The target is the endoribonuclease YbeY from Pseudomonadota, an enzyme involved in ribosomal RNA maturation.

Target sequence: MHLILNNFKSSKFIKLSKAEILNIVEEVLKTVEYKFTKNHQLNLSFVSSEEMKLLNKTYRNKDKPTNVLSFEMPKNFPVGDEKTLIGEIALCEEIIYEESKKYKKIFENRLKHMIIHGLLHLIGFDHVNKDEGNKMESVEKKIMKSISAGDPY

The site spans a helical stretch bearing Glu51, Leu55 and Tyr59, strands bearing Ser45, Phe71 and Glu88, and a loop running from Glu72 through Phe77 and Pro78 to Val79.

Starting minibinder: MLDELREVLARLRRLHAASGGRDEEARRKIALVEQAIEYLEPASGGDDPNAMGAAYFMLREIRAFLASR

Predicted structure:
């Protein structure tokens, strides 16, 4: 599959390579048995706090920034080159960095957790109720352990 | 959103024409923006929040592309 990273090179805090991020994405998809091909694509966009607040207000009706948002690709929305776009994940590096300090987590591990979390939401996991939230957290913990990124909770 | 897509489309067309029709990346982006405008036209679908989100990220990518030229 293809991974597209937007504003990745301008990051102040990220030390992960594109290959490492792709490996995490594939580990998530394999763990939950989401079938993907070489034509599948995922986009990750790194956004400022201000842009994240705008996105959260405009598309989630919440007037505050957040760490990660996931945008499912609508059916038949134009995507070039015969690709199947799984969707877009917006990540706020600034908020993820602040949270890593607040929760005393290594930044890269908090970032990995937010990528996993955003991808699970994108492919249909949810924490609207207790049972779905517990299932999602269990999958997150399993994947985080398999990549040696610590306990996210 | 449609007004913003039409604005970047005009900019892409000017860029492509200035290259003598040789900027293939601009040409591909023109096609994508034209299709997005058709998708979002009120007569064909109205305001789908997922489509509006997809268009937002398309605009973001196109604006970055235009700034790099």

The binder's second helix lies against that loop, and its third reaches across to the strands and helical stretch. All structures and binding effects here come from prediction, not from laboratory tests. Each design edits the incumbent, the best so far, and is compared with it.

## Design 1: A54H

Q: Would A54H, in the binder's third helix, disrupt binding to the target?

A: No, it is predicted to enhance binding. Ala54 touches the target's Met73, Pro74 and Phe77. His54 keeps those contacts, reaches Phe71, Gly87 and Glu88, and hydrogen-bonds to the backbone of Phe71 and Glu72. A ring with polar nitrogens seems to suit this spot, filling space while pairing with exposed backbone. This design becomes the incumbent.

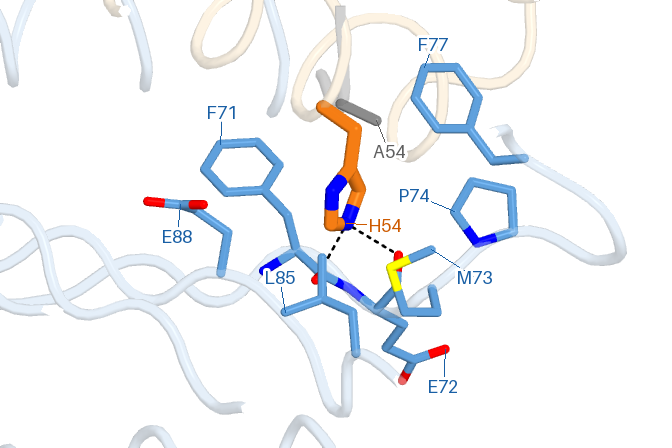
A54H, with the old side chain gray, the new one orange and target residues, including Phe71, Glu72 and Phe77, blue. These views use one predicted model apiece and draw its polar contacts as dashes; the discussion ignores those that don't recur across predictions.

## Design 2: H16Y

Q: Would the H16Y variant bind the target more weakly than the incumbent, or more strongly?

A: Probably neither; the predictions are roughly equal. Position 16 lies in the binder's first helix, where neither histidine nor tyrosine makes lasting contact with the target. His16 stays.

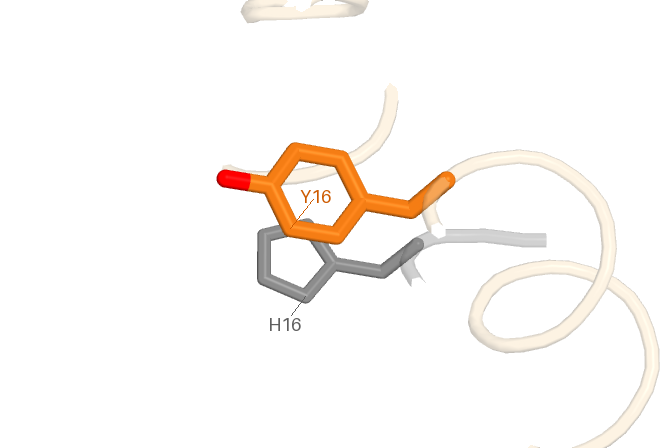
H16Y, with no target residue near enough to draw.

## Design 3: M52K and H54A

Q: How would you characterise the effect of M52K with H54A, both in the third helix?

A: Unfavourable: predicted binding suffers. Lys52 rests on the target's Tyr59, as Met52 does. Ala54, however, gives up the backbone hydrogen bonds and touches only Met73 and Phe77. Undoing the gain of design 1 is the likely cause, although the lysine may contribute. Neither edit is kept.

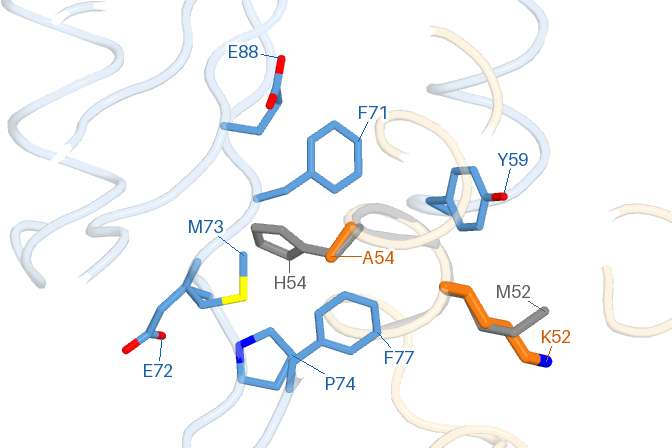
M52K and H54A, with target residues including Tyr59, Phe71, Glu72 and Phe77.

## Design 4: A36I and R60K

Q: How would A36I in the second helix, with R60K in the third, change the interaction?

A: It is predicted to strengthen it greatly. Ala36 only grazes the target's Phe77 and Pro78, whereas the larger, branched Ile36 nestles against both. The binder's Lys60 keeps the salt bridge that its arginine makes with the target's Glu51. Better hydrophobic packing is the plausible explanation, but the edits arrive together and cannot be credited separately. Both enter the incumbent.

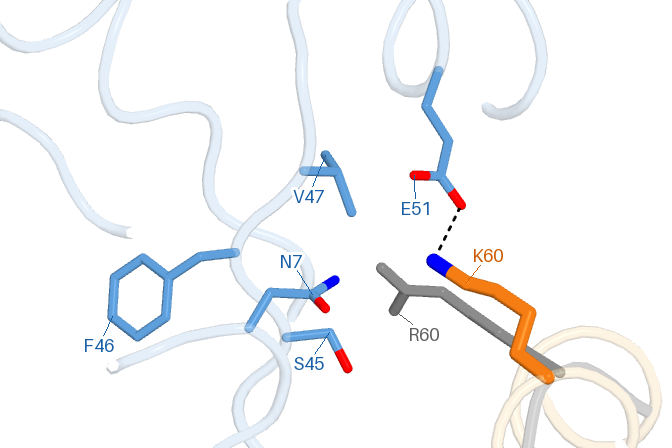
R60K, with target residues including Ser45, Val47 and Glu51.

## Design 5: A51P and F57L

Q: Would A51P with F57L, both in the third helix, disrupt binding?

A: Yes, predicted binding is severely disrupted. In the incumbent, Ala51 meets the target's Pro74 and Phe77, and Phe57 covers Ser45, Leu55, Phe71 and Glu88. The variant cannot be placed reliably on the target, so its contacts are unknown. Proline may distort the helix, and leucine may fill less space than phenylalanine. Both are dropped.

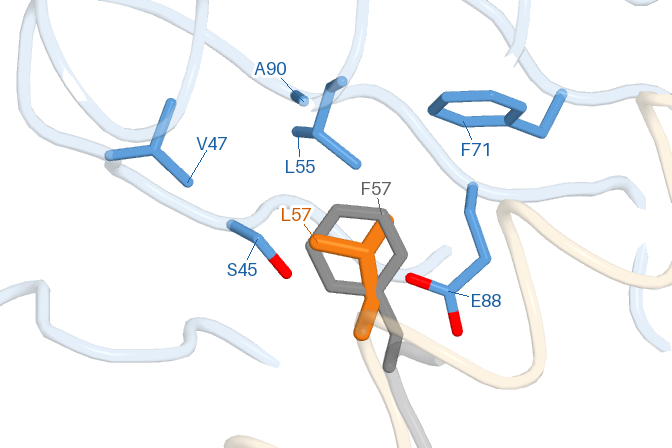
F57L, with target residues including Ser45, Leu55, Phe71 and Glu88.

## Design 6: S44D and G53Y

Q: Would a variant with S44D in a loop and G53Y in the third helix bind more weakly or more strongly?

A: More weakly, the prediction suggests. Position 44 stays clear of the target either way. Gly53 hardly meets the target's Tyr59 and Phe71, while Tyr53 lies against both, touches Leu55 and hydrogen-bonds to Glu88. But the binder's Tyr56 loses Tyr59 and its hydrogen bond to Glu51, and Phe57 shifts from Ser45 to Asn6. The added ring may crowd its neighbours. The incumbent stands.

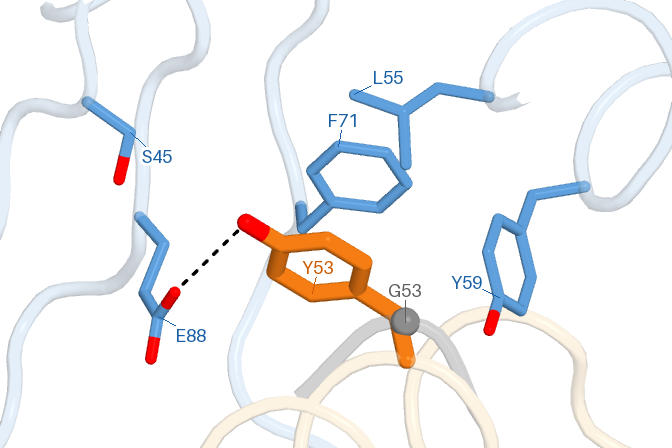
G53Y, with the target's Ser45, Leu55, Tyr59, Phe71 and Glu88.

## Design 7: Q35A and G53Y

Q: What is the effect of Q35A, in the second helix, combined with G53Y?

A: Unfavourable: modelled binding declines. Ala35 still touches the target's Pro78, as Gln35 does. Tyr53 again settles among Leu55, Tyr59, Phe71 and Glu88, and again the binder's Tyr56 leaves Tyr59 and Phe57 leaves Ser45. The repetition points to crowding, without clearing Q35A. Both edits are discarded.

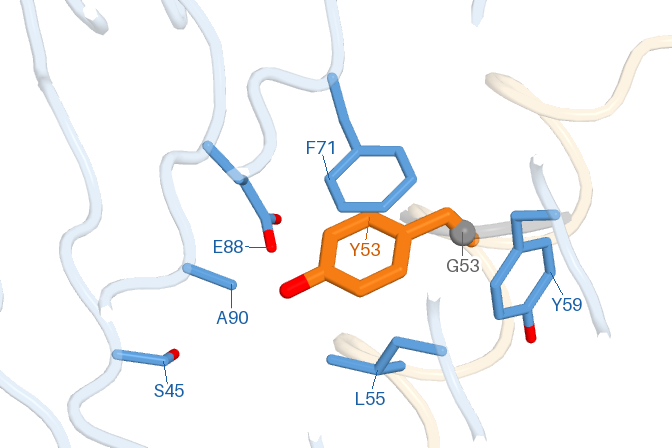
G53Y, with target residues including Leu55, Tyr59, Phe71 and Glu88.

## Design 8: Q35H and A55V

Q: How would Q35H, with A55V in the third helix, change the interaction?

A: It is expected to weaken it. His35 keeps the contact with the target's Pro78. Val55 presses on Phe77, which Ala55 only brushes, while the binder's Ala51 loses Pro74. Valine is less comfortable in a helix than alanine, but the contacts do not show which edit is responsible. Neither is retained.

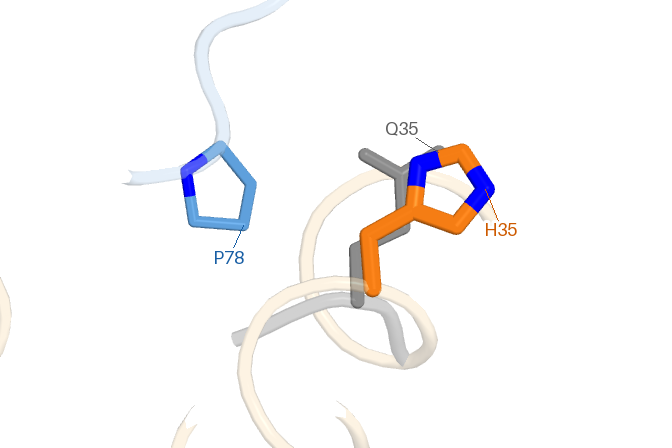
Q35H, beside the target's Pro78.

## Design 9: N50S and Y56N

Q: Would N50S with Y56N, both in the third helix, disrupt binding?

A: Yes, badly, according to the prediction. In the incumbent, Asn50 hydrogen-bonds to the target's Arg60 and touches Phe71 and Glu72. Tyr56 hydrogen-bonds to Glu51 and leans on Leu55 and Tyr59. No trustworthy bound arrangement emerges for the variant. The shorter replacements may not reach these partners, though their separate costs are unknown. The incumbent is unchanged.

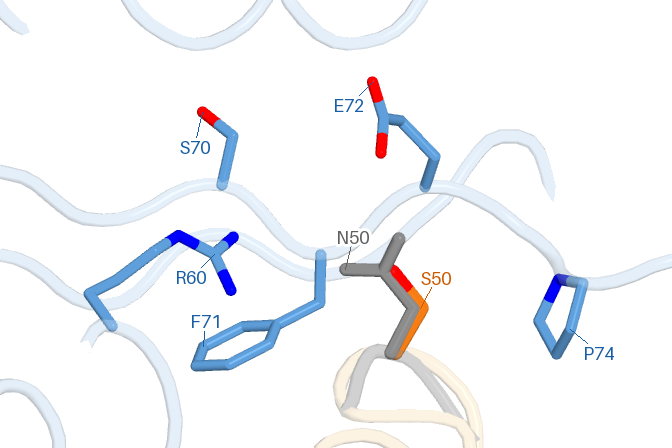
N50S, with target residues including Arg60, Phe71 and Glu72.

## Design 10: D47R and M58R

Q: Would a variant with D47R in a loop and M58R in the third helix bind more weakly or more strongly?

A: More strongly, by prediction. Position 47 has no lasting target contact before or after. Met58 has none in the incumbent either, but Arg58 forms a salt bridge with the target's Glu88. The binder's Glu61 gains a hydrogen bond to Asn6, while also approaching the like charge of Glu88. The salt bridge is a plausible source of the gain, although D47R also makes the binder more positive. Both edits join the incumbent.

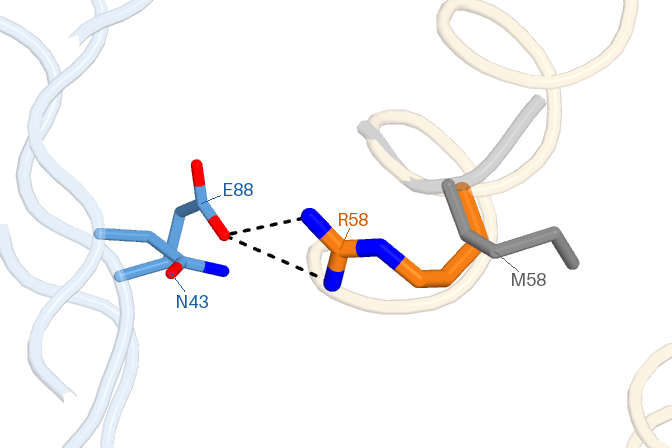
M58R, with the target's Asn43 and Glu88.

## Design 11: E38A and H54A

Q: How would you characterise the effect of E38A, in the second helix, with H54A?

A: Very unfavourable: predicted binding falls sharply. Position 38 does not engage the target in either form. Ala54 forfeits the histidine's backbone hydrogen bonds and its packing against Phe71, Gly87 and Glu88. The binder's Asn50 and Glu61 also lose their hydrogen bonds to the target's Arg60 and Asn6. Given design 1, removing His54 is the likelier cause. Neither edit is kept.

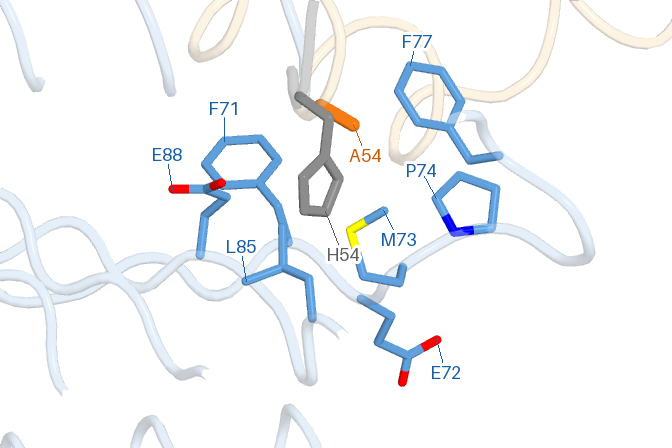
H54A, with target residues including Phe71, Glu72, Met73, Phe77 and Glu88.

## Design 12: G53Y

Q: How would G53Y alone change the interaction?

A: It is predicted to weaken it. Unlike glycine, Tyr53 packs against the target's Leu55, Thr58, Tyr59 and Phe71, and hydrogen-bonds to the backbone of Thr58 and Tyr59. Meanwhile the binder's Asn50 trades Arg60, Phe71 and Glu72 for Pro74. Here the tyrosine alone accounts for the decline, apparently by displacing existing contacts. Gly53 stays.

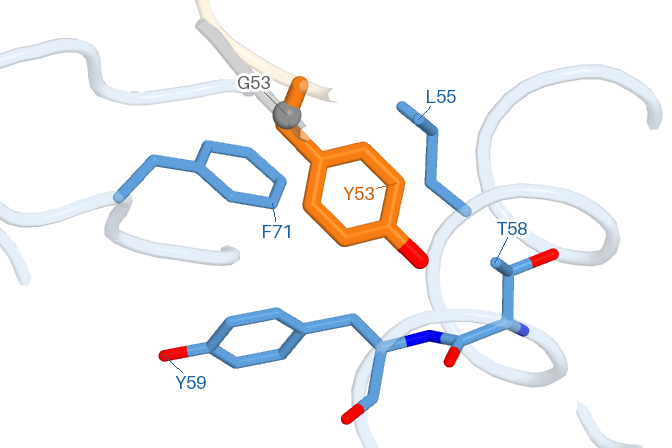
G53Y, with the target's Leu55, Thr58, Tyr59 and Phe71.

## Design 13: F57T

Q: Would F57T disrupt binding to the target?

A: Yes, modelled binding is heavily disrupted. Phe57 spans the target's Ser45, Leu55, Phe71 and Glu88, but Thr57 reaches only Glu88. The small, polar side chain presumably leaves the hydrophobic patch at Leu55 and Phe71 poorly covered. Phe57 is retained.

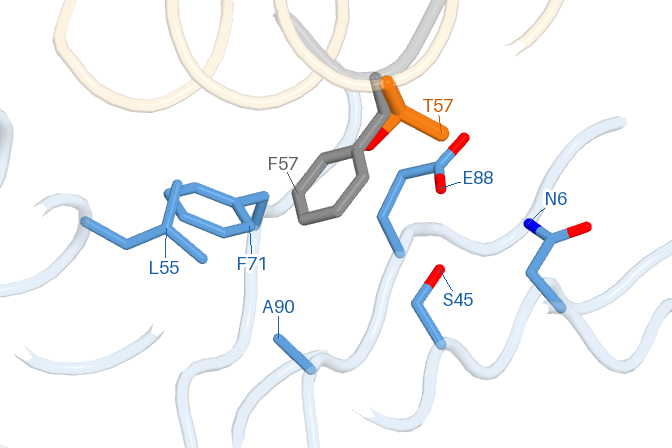
F57T, with target residues including Ser45, Leu55, Phe71 and Glu88.

## Design 14: Q35Y

Q: Would the Q35Y variant bind more weakly than the incumbent, or more strongly?

A: More weakly, in the model. Tyr35 touches the target's Pro78 just as Gln35 does, and nothing else shifts, so the contacts leave the decline unexplained. Gln35 remains.

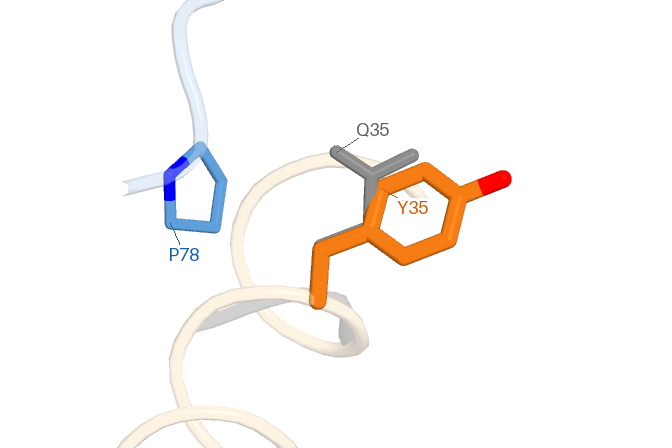
Q35Y, beside the target's Pro78.

## Design 15: A43P and G53Y

Q: What is the effect of A43P, in a loop, together with G53Y?

A: Unfavourable: computed binding suffers. Neither Ala43 nor Pro43 holds a target contact. Tyr53 packs against the target's Leu55, Tyr59 and Phe71 and hydrogen-bonds to the backbone of Tyr59, while the binder's Asn50 again loses Arg60, Phe71 and Glu72. This echoes design 12, so the tyrosine is probably explanation enough. Both edits are dropped.

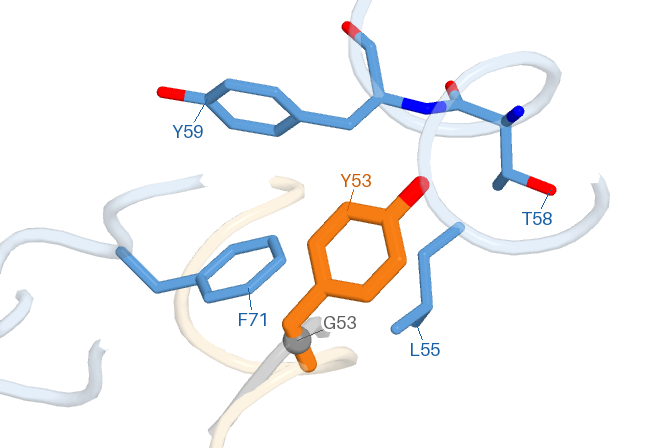
G53Y, shown among the target's Leu55, Thr58, Tyr59 and Phe71.

## Design 16: I36D

Q: How would I36D change the interaction with the target?

A: It is expected to weaken it greatly. Ile36 sits against the target's Phe77 and Pro78, whereas Asp36 only skims Phe77. The binder's Leu32 also loses Pro78, and Tyr39 loses its hydrogen bond to the backbone of Lys75. A short, charged side chain seems a poor partner for these nonpolar rings, which supports the packing explanation for design 4. Ile36 stays.

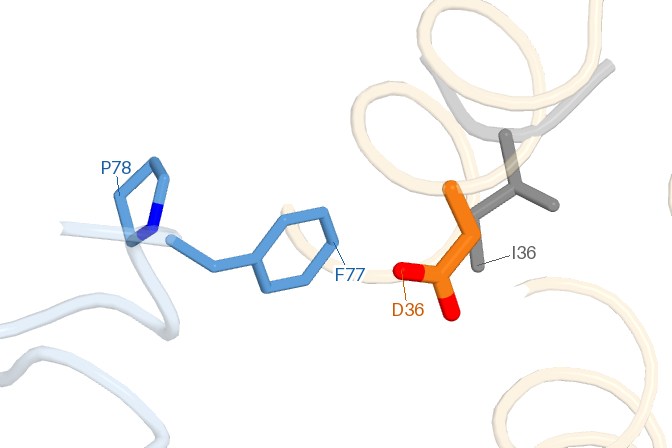
I36D, with the target's Phe77 and Pro78.

## Design 17: G53Y and F57A

Q: Would G53Y with F57A disrupt binding to the target?

A: No, predicted binding looks about the same. Ala57 abandons the phenylalanine's contacts, merely brushing the target's Glu88. Tyr53 takes over much of that surface, lying on Leu55, Tyr59 and Phe71 and hydrogen-bonding to Glu88. Since G53Y alone and F57T alone each lower predicted binding, the inference is that these positions, a helical turn apart, share a patch that wants one aromatic ring but is crowded by two. With no gain, the incumbent stands.

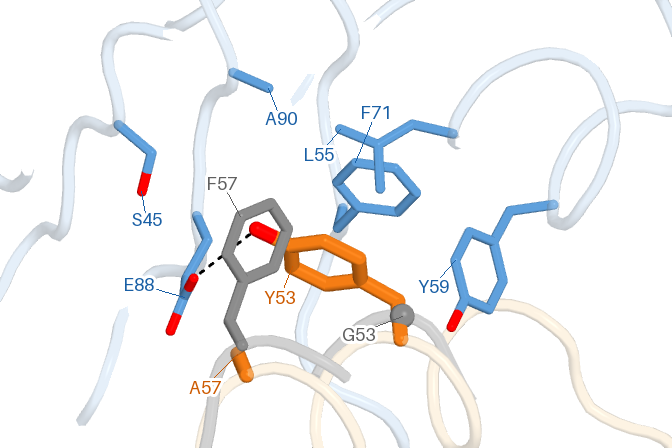
G53Y and F57A, with target residues including Leu55, Tyr59, Phe71 and Glu88.

## What the target wants

The best design is design 10, carrying A36I, D47R, A54H, M58R and R60K. It is predicted to bind far better than the starting binder, with a confidently modelled interface.

Final sequence: MLDELREVLARLRRLHAASGGRDEEARRKIALVEQIIEYLEPASGGRDPNAMGHAYFRLKEIRAFLASR

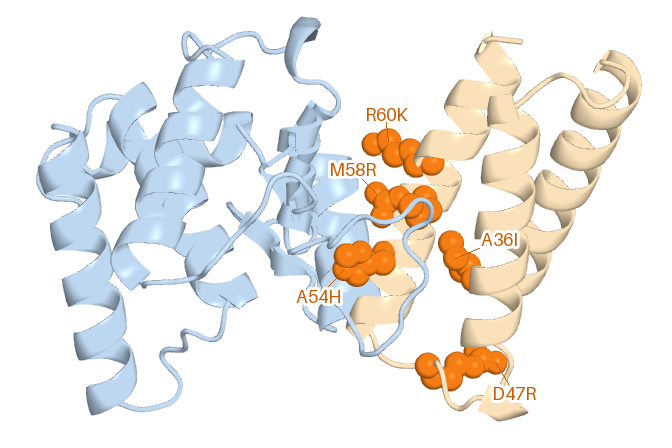
The final complex, with the target pale blue, the binder pale orange and side chains that differ from the start as orange spheres.

Along the target's loop, the predictions favour hydrophobic packing of binder Ile36 against Phe77 and Pro78, flanked by Leu32, Gln35 and Tyr39. They favour histidine at binder position 54, bonding to the backbone of the target's Phe71 and Glu72. The patch at Leu55 and Phe71 wants one aromatic ring: Phe57 beside Gly53, or, about equally, Tyr53 beside Ala57.

Around this core, the favoured design pairs binder Arg58 and Lys60 with the target's Glu88 and Glu51, and keeps Asn50 and Tyr56 for hydrogen bonds to the target's Arg60 and Glu51. These positions were only edited in pairs, so their individual value is less certain.

The predictions disfavour aspartate at binder position 36, alanine at 54, tyrosine at 35, a small side chain at 57 with no ring to replace it, and rings at both 53 and 57. Extra contact seems to pay only when the neighbouring residues keep their hold on the target.